# Designing a Minibinder Against XerD

A phenylalanine sits in a loop of XerD, just after two arginines, offering an oily ring in positively charged surroundings. It is a landmark of the site considered here, on the site-specific recombinase XerD from Alphaproteobacteria.

Target sequence: MTTSIIPAGSVSPLRQRLIADMTMRRFSAETQRNYLRDVGRLASFLGRSPDTASVEDLRRFQIALQEAGLGVPTMNAIVSALRFFFVHTIDRPDLARKLVRLRYPRSLPDVLSPDEVRRLLCKTACNDGPLGGV

Starting minibinder, 71 residues: SIVLSVRAKNKEDAYYLQNAILQIEDDLDEIAPVQVSIDKDYTVSANFLEGASEEFIRRVLRLFRNYRRNQ

This is the structural model for those sequences.
């Protein structure tokens, strides 16, 4: 698959604003593609424009991602993309604050292996996805 | 804008640095202060965004300096 940004003629005004905000801040094409995909995940979950999300919508969205077995790095990357969108594109830092990130261990000698991360998450999620523990 | 970078020795260290920056973000209660990227050679770059505090930038700088010292 190419890493090209989708042409402007095929996108909504809100998607174009997000692209402009990322471009102005010199995000790479790969980062822009990832952020657009991650905001798109929220839009698909809602069945409506992502700027219409409520706090409860975000809570349910994150639970759904966890239940799908996404690993900690992937979950946190989606939060980063959504926080950027909420803060810098639609000026909703209140919603950005409601997004939860999974905490990594801080101790350098005790860095958890991918298997250890998966085991810690299994008490709250049914399955680690293929990206678990990356 | 201010960009800080450090080259990690491997993928695991690059992820550690990325997530340590996210932890500093949470510790200081800052929302979307930075965009973090990891290049193919495992260079971790912190591109600070509008609203990033001086303390946040200082802690990321310290994180990167400490990592380099321990290489």
């Amino acid at each position: 698959m190419t890493t090209s940004i989708i042409p402007a003629g095929s996108v909504s005004p809100l998607r174009q604003r997000l692209i402009a905000d990322m471009t102005m801040r010199r995000f790479s094409a790969e980062t822009q593609r990832n952020y657009l995909r991650d905001v798109g995940r929220l839009a698909s979950f809602l069945g409506r424009s992502p700027d219409t999300a409520s706090v409860e919508d975000l809570r349910r969205f994150q639970i759904a991602l966890q239940e799908a077995g996404l690993g900690v790095p992937t979950m946190n990357a989606i939060v980063s993309a959504l926080r950027f969108f909420f803060v810098h594109t639609i000026d909703r830092p209140d919603l950005a604050r409601k997004l939860v990130r999974l905490r990594y261990p801080r101790s350098l000698p005790d860095v958890l292996s991918p298997d250890e991360v998966r085991r810690l998450l299994c008490k709250t999620a049914c399955n680690d996805g293929p990206l678990g523990g990356v | 804008s201010i960009v800080l970078s450090v080259r990690a020795k491997n993928k695991e260290d690059a992820y550690y640095l990325q997530n340590a920056i996210l932890q500093i973000e949470d510790d200081l209660d800052e929302i979307a202060p930075v965009q973090v990227s990891i290049d193919k050679d495992y260079t971790v770059s912190a591109n600070f965004l509008e609203g990033a505090s001086e303390e946040f930038i200082r802690r990321v700088l310290r994180l990167f300096r400490n990592y380099r010292r321990n290489q």

All structures and changes in binding described here came from computer prediction, with no laboratory measurement. Substitutions always refer to the binder, and each trial was made on, and compared with, the best design so far.

## Trial 1: Glu25His/Leu49Asp/Glu50Lys

Binder Glu25, in the first helix, formed salt bridges with target Arg83 and Arg101. In a binder loop, Leu49 lay against target Arg25, Phe27, Phe84 and His88, while Glu50 paired with that same arginine.

The predicted effect was strongly negative, and no reliable complex emerged. Losing two acids that faced arginines and putting charge among aromatic rings could each have contributed.

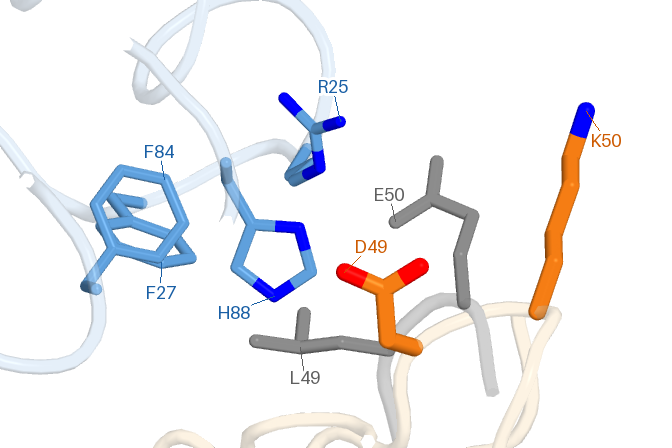
Leu49Asp/Glu50Lys overlaid on the earlier pose near target Arg25, Phe27, Phe84 and His88, with old side chains gray, new ones orange and target residues blue. Each close-up shows one of several predicted models, with close polar atoms joined by dashes; the text follows the consensus of the predictions, so the two can differ.

## Trial 2: Leu49Lys

Here only Leu49, the binder's contact with target Phe27 and Phe84, was replaced.

Binding was predicted to be severely impaired, leaving the binder's placement uncertain. This largely hydrophobic patch probably accommodates charge poorly, especially a positive charge beside target Arg25.

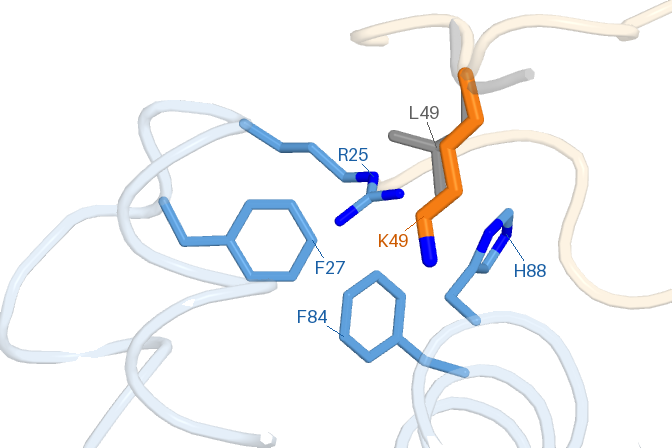
Leu49Lys overlaid on the earlier pose, with target Arg25, Phe27, Phe84 and His88.

## Trial 3: Tyr16Phe/Asp27Tyr/Ala32Phe

In the binder's first helix, Tyr16 grazed target Arg106 and Leu108, and Asp27 had no lasting contact. Loop residue Ala32 nestled against target Arg83 and Val87, its backbone hydrogen-bonded to target His88.

The combination was expected to reduce affinity greatly, and gave no dependable binding mode. Crowding at position 32 is plausible, since a ring needs far more room than a methyl group.

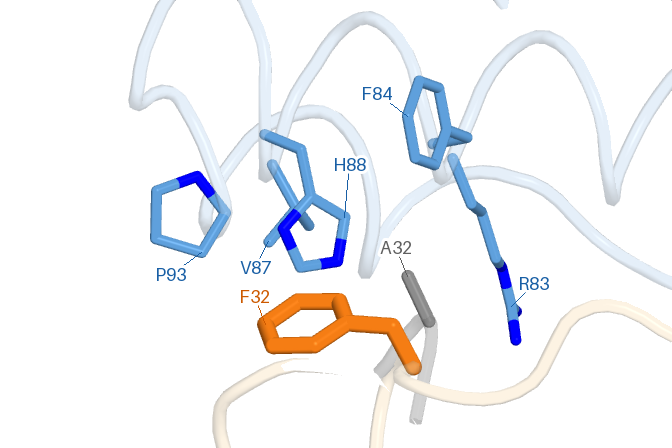
Ala32Phe overlaid on the earlier pose, with target Arg83, Val87 and His88.

## Trial 4: Leu49Phe

An aromatic ring replaced the leucine that met target Arg25, Phe27, Phe84 and His88.

This was predicted to impair binding, though less than lysine had. Phe49 reached the same four residues, but the binder shifted. Hydrophobicity alone seems insufficient: leucine's smaller, branched shape probably fits better.

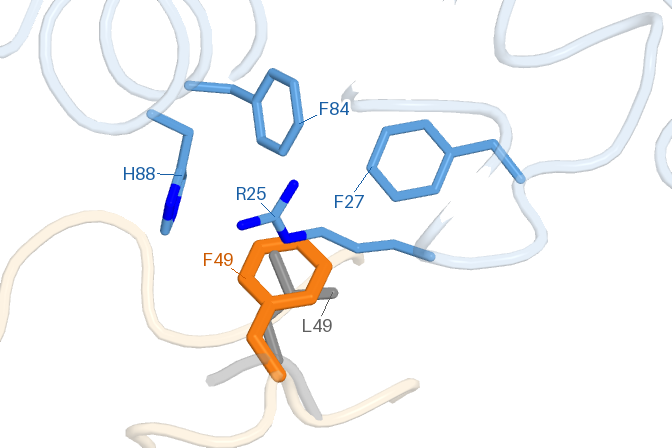
Leu49Phe with the old binder overlaid on the new pose, beside target Phe27, Phe84 and His88.

## Trial 5: Asn47Pro

Asn47, in the binder's third strand, made a hydrogen bond to the backbone of target Arg25.

The change was predicted to be highly damaging, and the complex could not be modelled with confidence. Proline cannot replace that bond, and it also lacks a backbone NH and restricts the chain, so it may have distorted the strand.

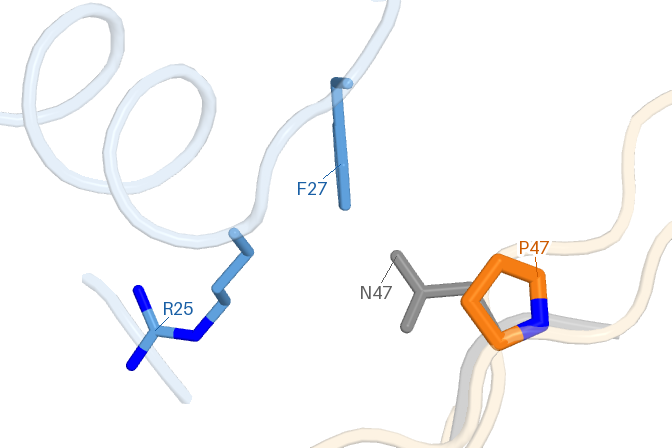
Asn47Pro overlaid on the earlier pose, near target Arg25 and Phe27.

## Trial 6: Asp26Leu/Ile31Lys/Asn47Arg

Binder Asp26 formed a salt bridge with target Arg101, loop residue Ile31 rested against target Val87 and Arg97, and Asn47 bonded to the target backbone.

Expected affinity fell sharply, with no trustworthy arrangement of the two chains. Removing an acid and adding two bases probably worked against this arginine-rich surface.

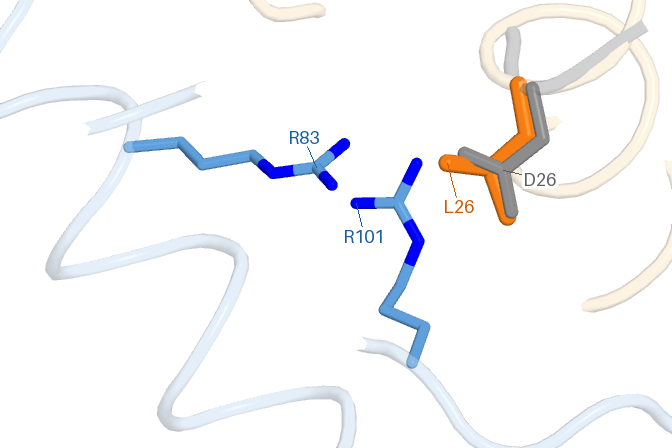
Asp26Leu overlaid on the earlier pose, near target Arg83 and Arg101.

## Trial 7: Asp26Glu/Asp29Glu/Ala32Tyr

Binder Asp26 and Asp29 paired with target Arg101 and Arg97, respectively, while Ala32 sat close to target Arg83 and Val87.

The predicted effect was again strongly negative, and the docking was unresolved. Both acids kept their charge, which casts suspicion on the ring at position 32, although their extra length may also have mattered.

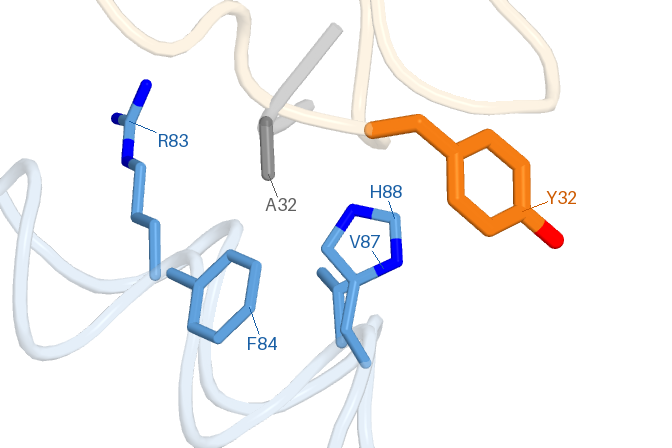
Ala32Tyr overlaid on the earlier pose, with target Arg83, Val87 and His88.

## Trial 8: Asn19Gln

Asn19, in the binder's first helix, leaned against target Tyr104. The substitution lengthened it by one methylene group.

It was predicted to improve binding and was carried forward. Gln19 kept the tyrosine contact and added a hydrogen bond to target Asn76, probably thanks to its longer reach. The binder also shifted, and its Tyr16 settled against target Arg106.

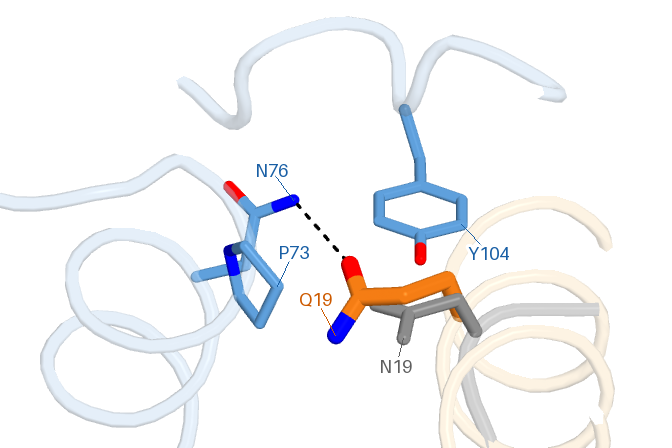
Asn19Gln with target Pro73, Asn76 and Tyr104.

## Trial 9: Gln35Val

Gln35, in the binder's second strand, contacted target Phe27 and Thr31.

Valine was predicted to be tolerated, with essentially no change, and was not retained. It touched only target Phe27. The binder also lost the hydrogen bonds from Ala32 and Asn47, and the contact between Leu49 and target Arg25. The contacts do not explain why these losses cost so little.

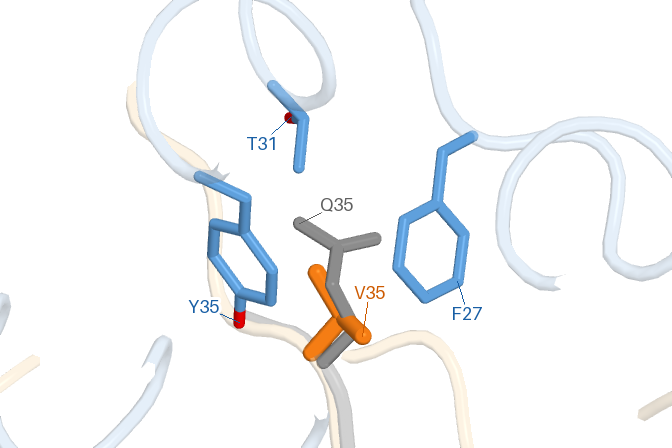
Gln35Val with target Phe27, Thr31 and Tyr35.

## Trial 10: Leu22Gln/Gln35Val/Leu49Ala

Binder Leu22 lay along target Arg101, Gln35 met target Phe27 and Thr31, and Leu49 covered the aromatic patch.

Together the substitutions were predicted to impair binding severely, and no convincing complex formed. Since Val35 alone was tolerated, the loss of hydrophobic bulk at positions 22 and 49 is the likelier cause.

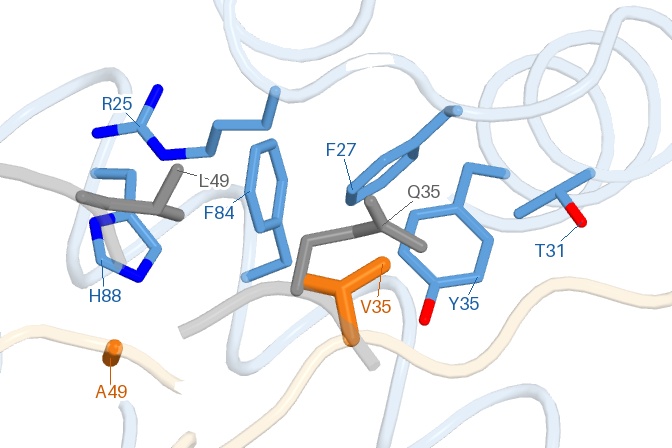
Gln35Val/Leu49Ala near target Phe27, Thr31, Phe84 and His88.

## Trial 11: Gln19Ile/Ile31Asn/Ala32Met

Binder Gln19 bonded to target Asn76 and touched target Tyr104. Ile31 and Ala32 flanked target Val87.

A large drop in affinity was expected, and the binder's position was left in doubt. Isoleucine offers no side-chain hydrogen bond, asparagine suits a valine neighbour poorly, and methionine may crowd position 32. Their separate effects are unknown.

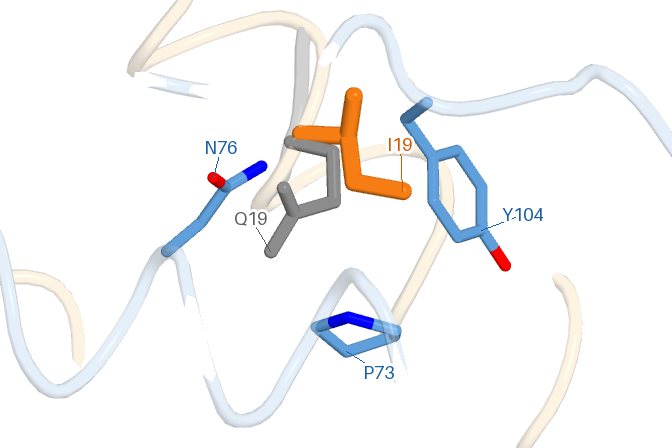
Gln19Ile overlaid on the earlier pose, with target Pro73, Asn76 and Tyr104.

## Trial 12: Tyr15Glu/Gln19His/Leu22Trp

Along the binder's first helix, Tyr15 only brushed target Tyr104, Gln19 engaged target Asn76 and Tyr104, and Leu22 contacted target Arg101.

The set was predicted to be advantageous, and all three substitutions were kept. Glu15 hydrogen-bonded to target Tyr104 and met target Pro73. His19 preserved glutamine's contacts and also reached that proline. Trp22 spread across target Asn76, Ala77, Ser80 and Arg101, making a hydrogen bond to the serine. The helix probably gained by covering more surface while satisfying polar groups, though no single change can claim the credit.

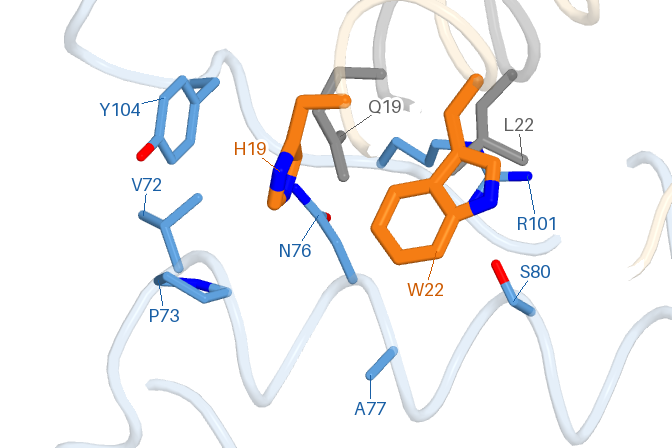
Gln19His/Leu22Trp with target Pro73, Asn76, Ala77, Ser80, Arg101 and Tyr104.

## Trial 13: Glu15Ala/Leu49Ala/Glu50Asn

Binder Glu15 engaged target Pro73 and Tyr104, Leu49 occupied the aromatic patch, and Glu50 paired with target Arg25.

The predicted effect was strongly negative. Both alanines kept only glancing contacts, and Asn50 had no steady partner. Binder Pro33 moved against target Arg83, Phe84 and Val87 as Ile31 and Ala32 lost contacts there. That rearrangement apparently could not compensate for trimming both ends of the interface.

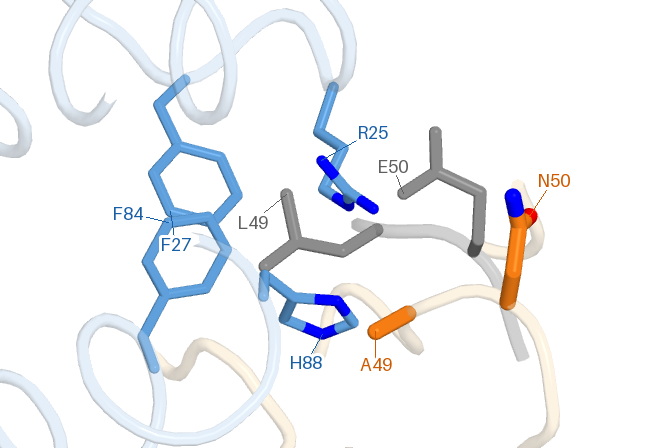
Leu49Ala/Glu50Asn with target Arg25, Phe27, Phe84 and His88.

## Trial 14: Glu15Leu/Asp29Ala/Gln35Arg

Binder Glu15 bonded to target Tyr104, Asp29 paired with target Arg97, and Gln35 touched target Phe27 and Thr31.

These changes were expected to reduce affinity substantially. Leu15 and Arg35 kept the same neighbours, but the hydrogen bond and salt bridge disappeared. Binder Asn47 and Leu49 also disengaged from target Arg25. All three substitutions made the binder more positive, probably a poor match for this site.

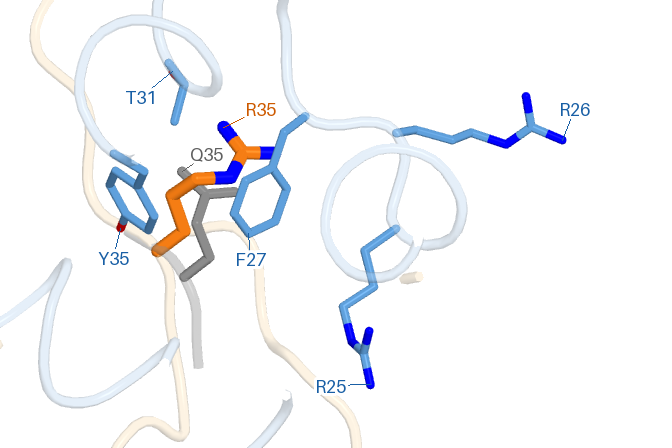
Gln35Arg with target Arg25, Arg26, Phe27 and Thr31.

## Trial 15: Glu12Thr/Trp22Val/Ala32Ile

Glu12, in the binder's first helix, skimmed target Tyr104 and Arg106. Trp22 covered the surface around target Ser80, and Ala32 abutted target Arg83 and Val87.

The variant was predicted to be very damaging and lacked a credible docked structure. Valine probably left the tryptophan's space unfilled, while isoleucine may have overfilled the alanine's.

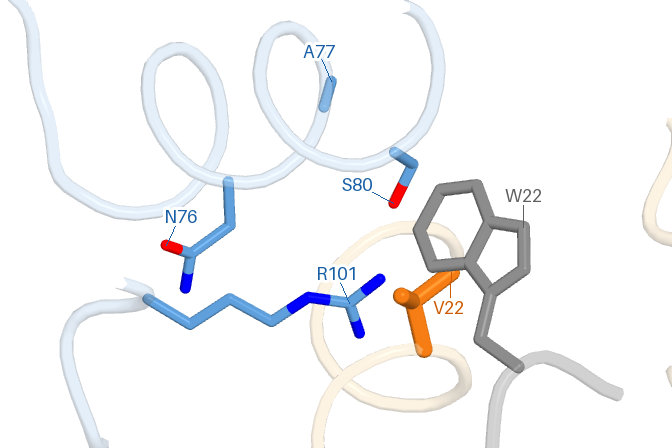
Trp22Val near target Asn76, Ala77, Ser80 and Arg101.

## Trial 16: Glu12Gln/Glu25Gln/Glu50Thr

Three binder acids were neutralized: peripheral Glu12, Glu25 beside target Arg83 and Arg101, and Glu50 beside target Arg25.

Predicted binding was greatly impaired. Gln12 stayed marginal, Gln25 kept only a hydrogen bond to target Arg101, and Thr50 made no lasting contact. Binder Asn47 lost its hydrogen bond too. With side-chain sizes changed only modestly, the result suggests that negative charge itself matters.

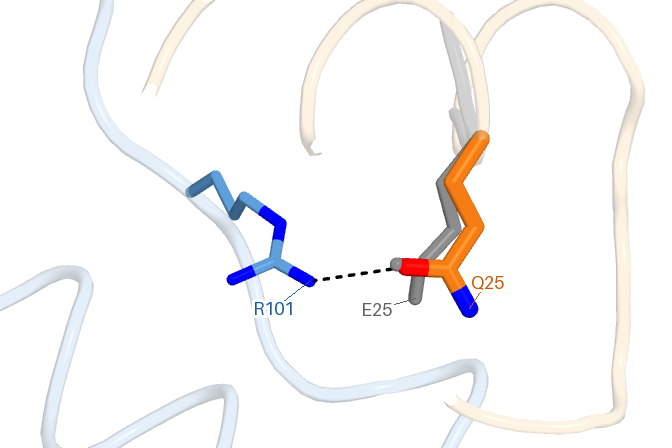
Glu25Gln beside target Arg101, with the old binder overlaid on the new pose.

## Trial 17: Glu15Leu/Trp22Ala/Ile31Ser

Binder Glu15 met target Pro73 and Tyr104, Trp22 spanned target Asn76, Ala77, Ser80 and Arg101, and Ile31 touched target Val87 and Arg97.

Affinity was expected to fall steeply. Leu15 retained only the tyrosine, Ala22 only target Arg101, and Ser31 made faint contacts. The binder shifted, its His19 leaving target Pro73. A new backbone hydrogen bond from binder Asp29 to target Arg97 apparently could not offset the lost packing.

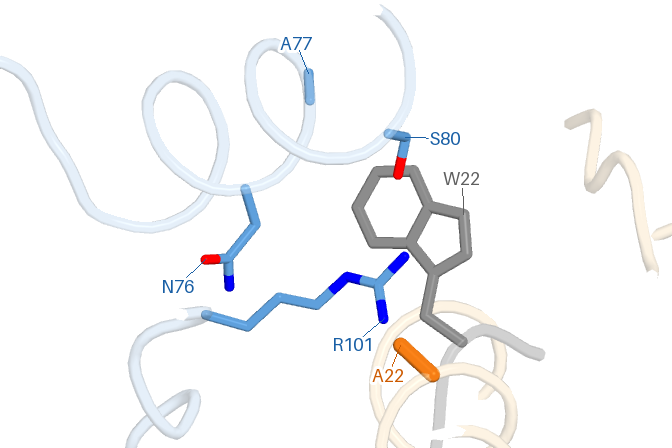
Trp22Ala with target Asn76, Ala77, Ser80 and Arg101.

## Trial 18: Asn10Thr/Ile31Leu/Pro33Ala

All three positions lay in binder loops. Asn10 and Pro33 had no steady target partners, while Ile31 rested against target Val87 and Arg97.

The combination was expected to enhance affinity and became the best design so far. Leu31 added contacts with target Arg83, Pro93 and Ala96, although binder Glu25 lost its salt bridge to that arginine. Leucine's different branching may fit this hollow better. Thr10 and Ala33 made no lasting contacts, but could have helped through loop shape.

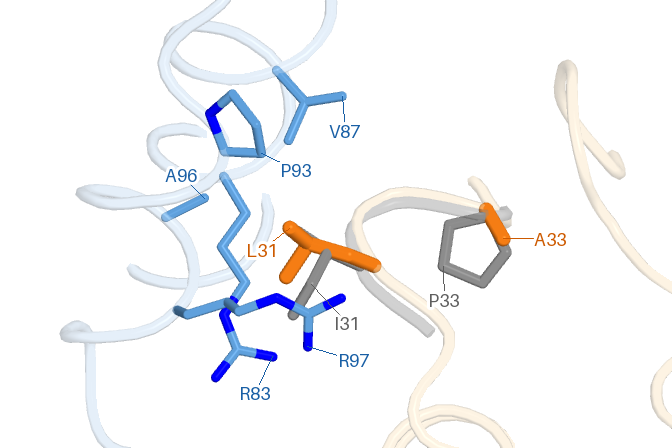
Ile31Leu/Pro33Ala with target Arg83, Val87, Pro93, Ala96 and Arg97.

## Trial 19: Tyr16Arg/Gln35Pro/Asn47Arg

Binder Tyr16 lay across target Arg106, Ser107 and Leu108. Gln35 touched target Phe27 and Thr31, and Asn47 bonded to the backbone of target Arg25.

The predicted effect was strongly negative. Arg16 kept only target Leu108, Pro35 kept only target Phe27, and Arg47 traded the hydrogen bond for contact with target Arg26. Charge repulsion and a proline within a strand are both plausible causes.

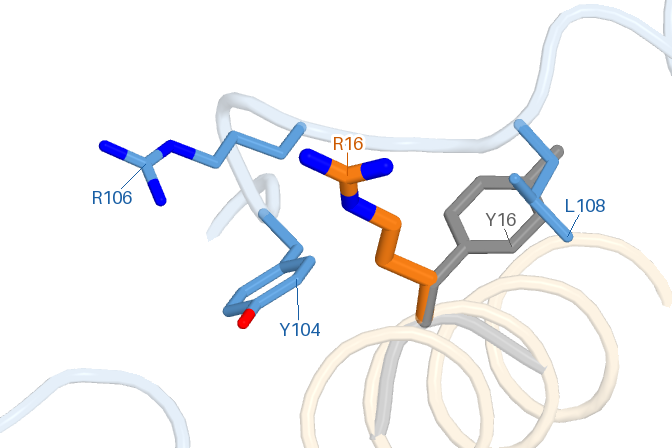
Tyr16Arg near target Tyr104, Arg106 and Leu108, with the old binder overlaid on the new pose.

## What this target wants from a binder

The overall best design came from trial 18 and carried Asn10Thr/Tyr15Glu/Asn19His/Leu22Trp/Ile31Leu/Pro33Ala relative to the start. It was predicted to bind far better than the starting design, with a confidently modelled interface.

Final sequence: SIVLSVRAKTKEDAEYLQHAIWQIEDDLDELAAVQVSIDKDYTVSANFLEGASEEFIRRVLRLFRNYRRNQ

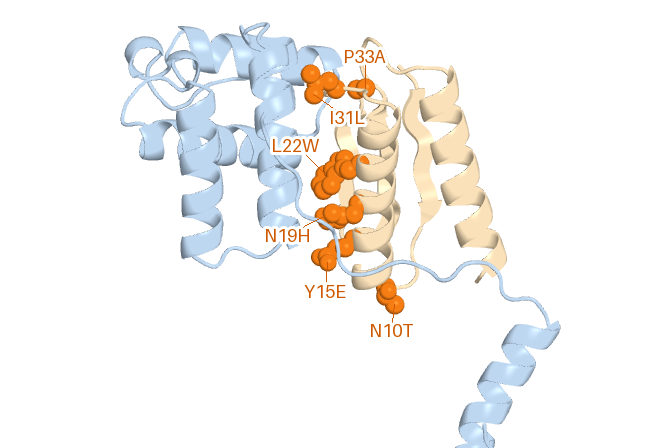
The final complex, with the target pale blue, the binder pale orange and side chains that differ from the start as orange spheres.

The predictions favored a binder with acids facing the target's arginines. In the final model, binder Glu25 paired with target Arg101, Asp26 with target Arg83 and Arg101, Asp29 with target Arg97, and Glu50 with target Arg25.

Along the binder's first helix, they favored side chains combining reach with hydrogen bonding: Glu15 to target Tyr104, His19 to target Asn76, and Trp22 to target Ser80. Binder Tyr16 covered the target loop from Arg106 to Leu108.

The hydrophobic contacts appeared sensitive to shape. The predictions favored leucine at binder position 49, against target Phe27 and Phe84, and leucine at 31 with a small alanine at 32, beside target Val87. Binder Asn47 supplied a hydrogen bond to the target backbone, while position 35 accepted glutamine or valine.

They argued against charge or an aromatic ring at binder position 49 and proline at 47, each tested alone. On the less direct evidence of combined substitutions, they also disfavored enlarging position 32, shrinking position 22, removing interface acids and adding positive charge.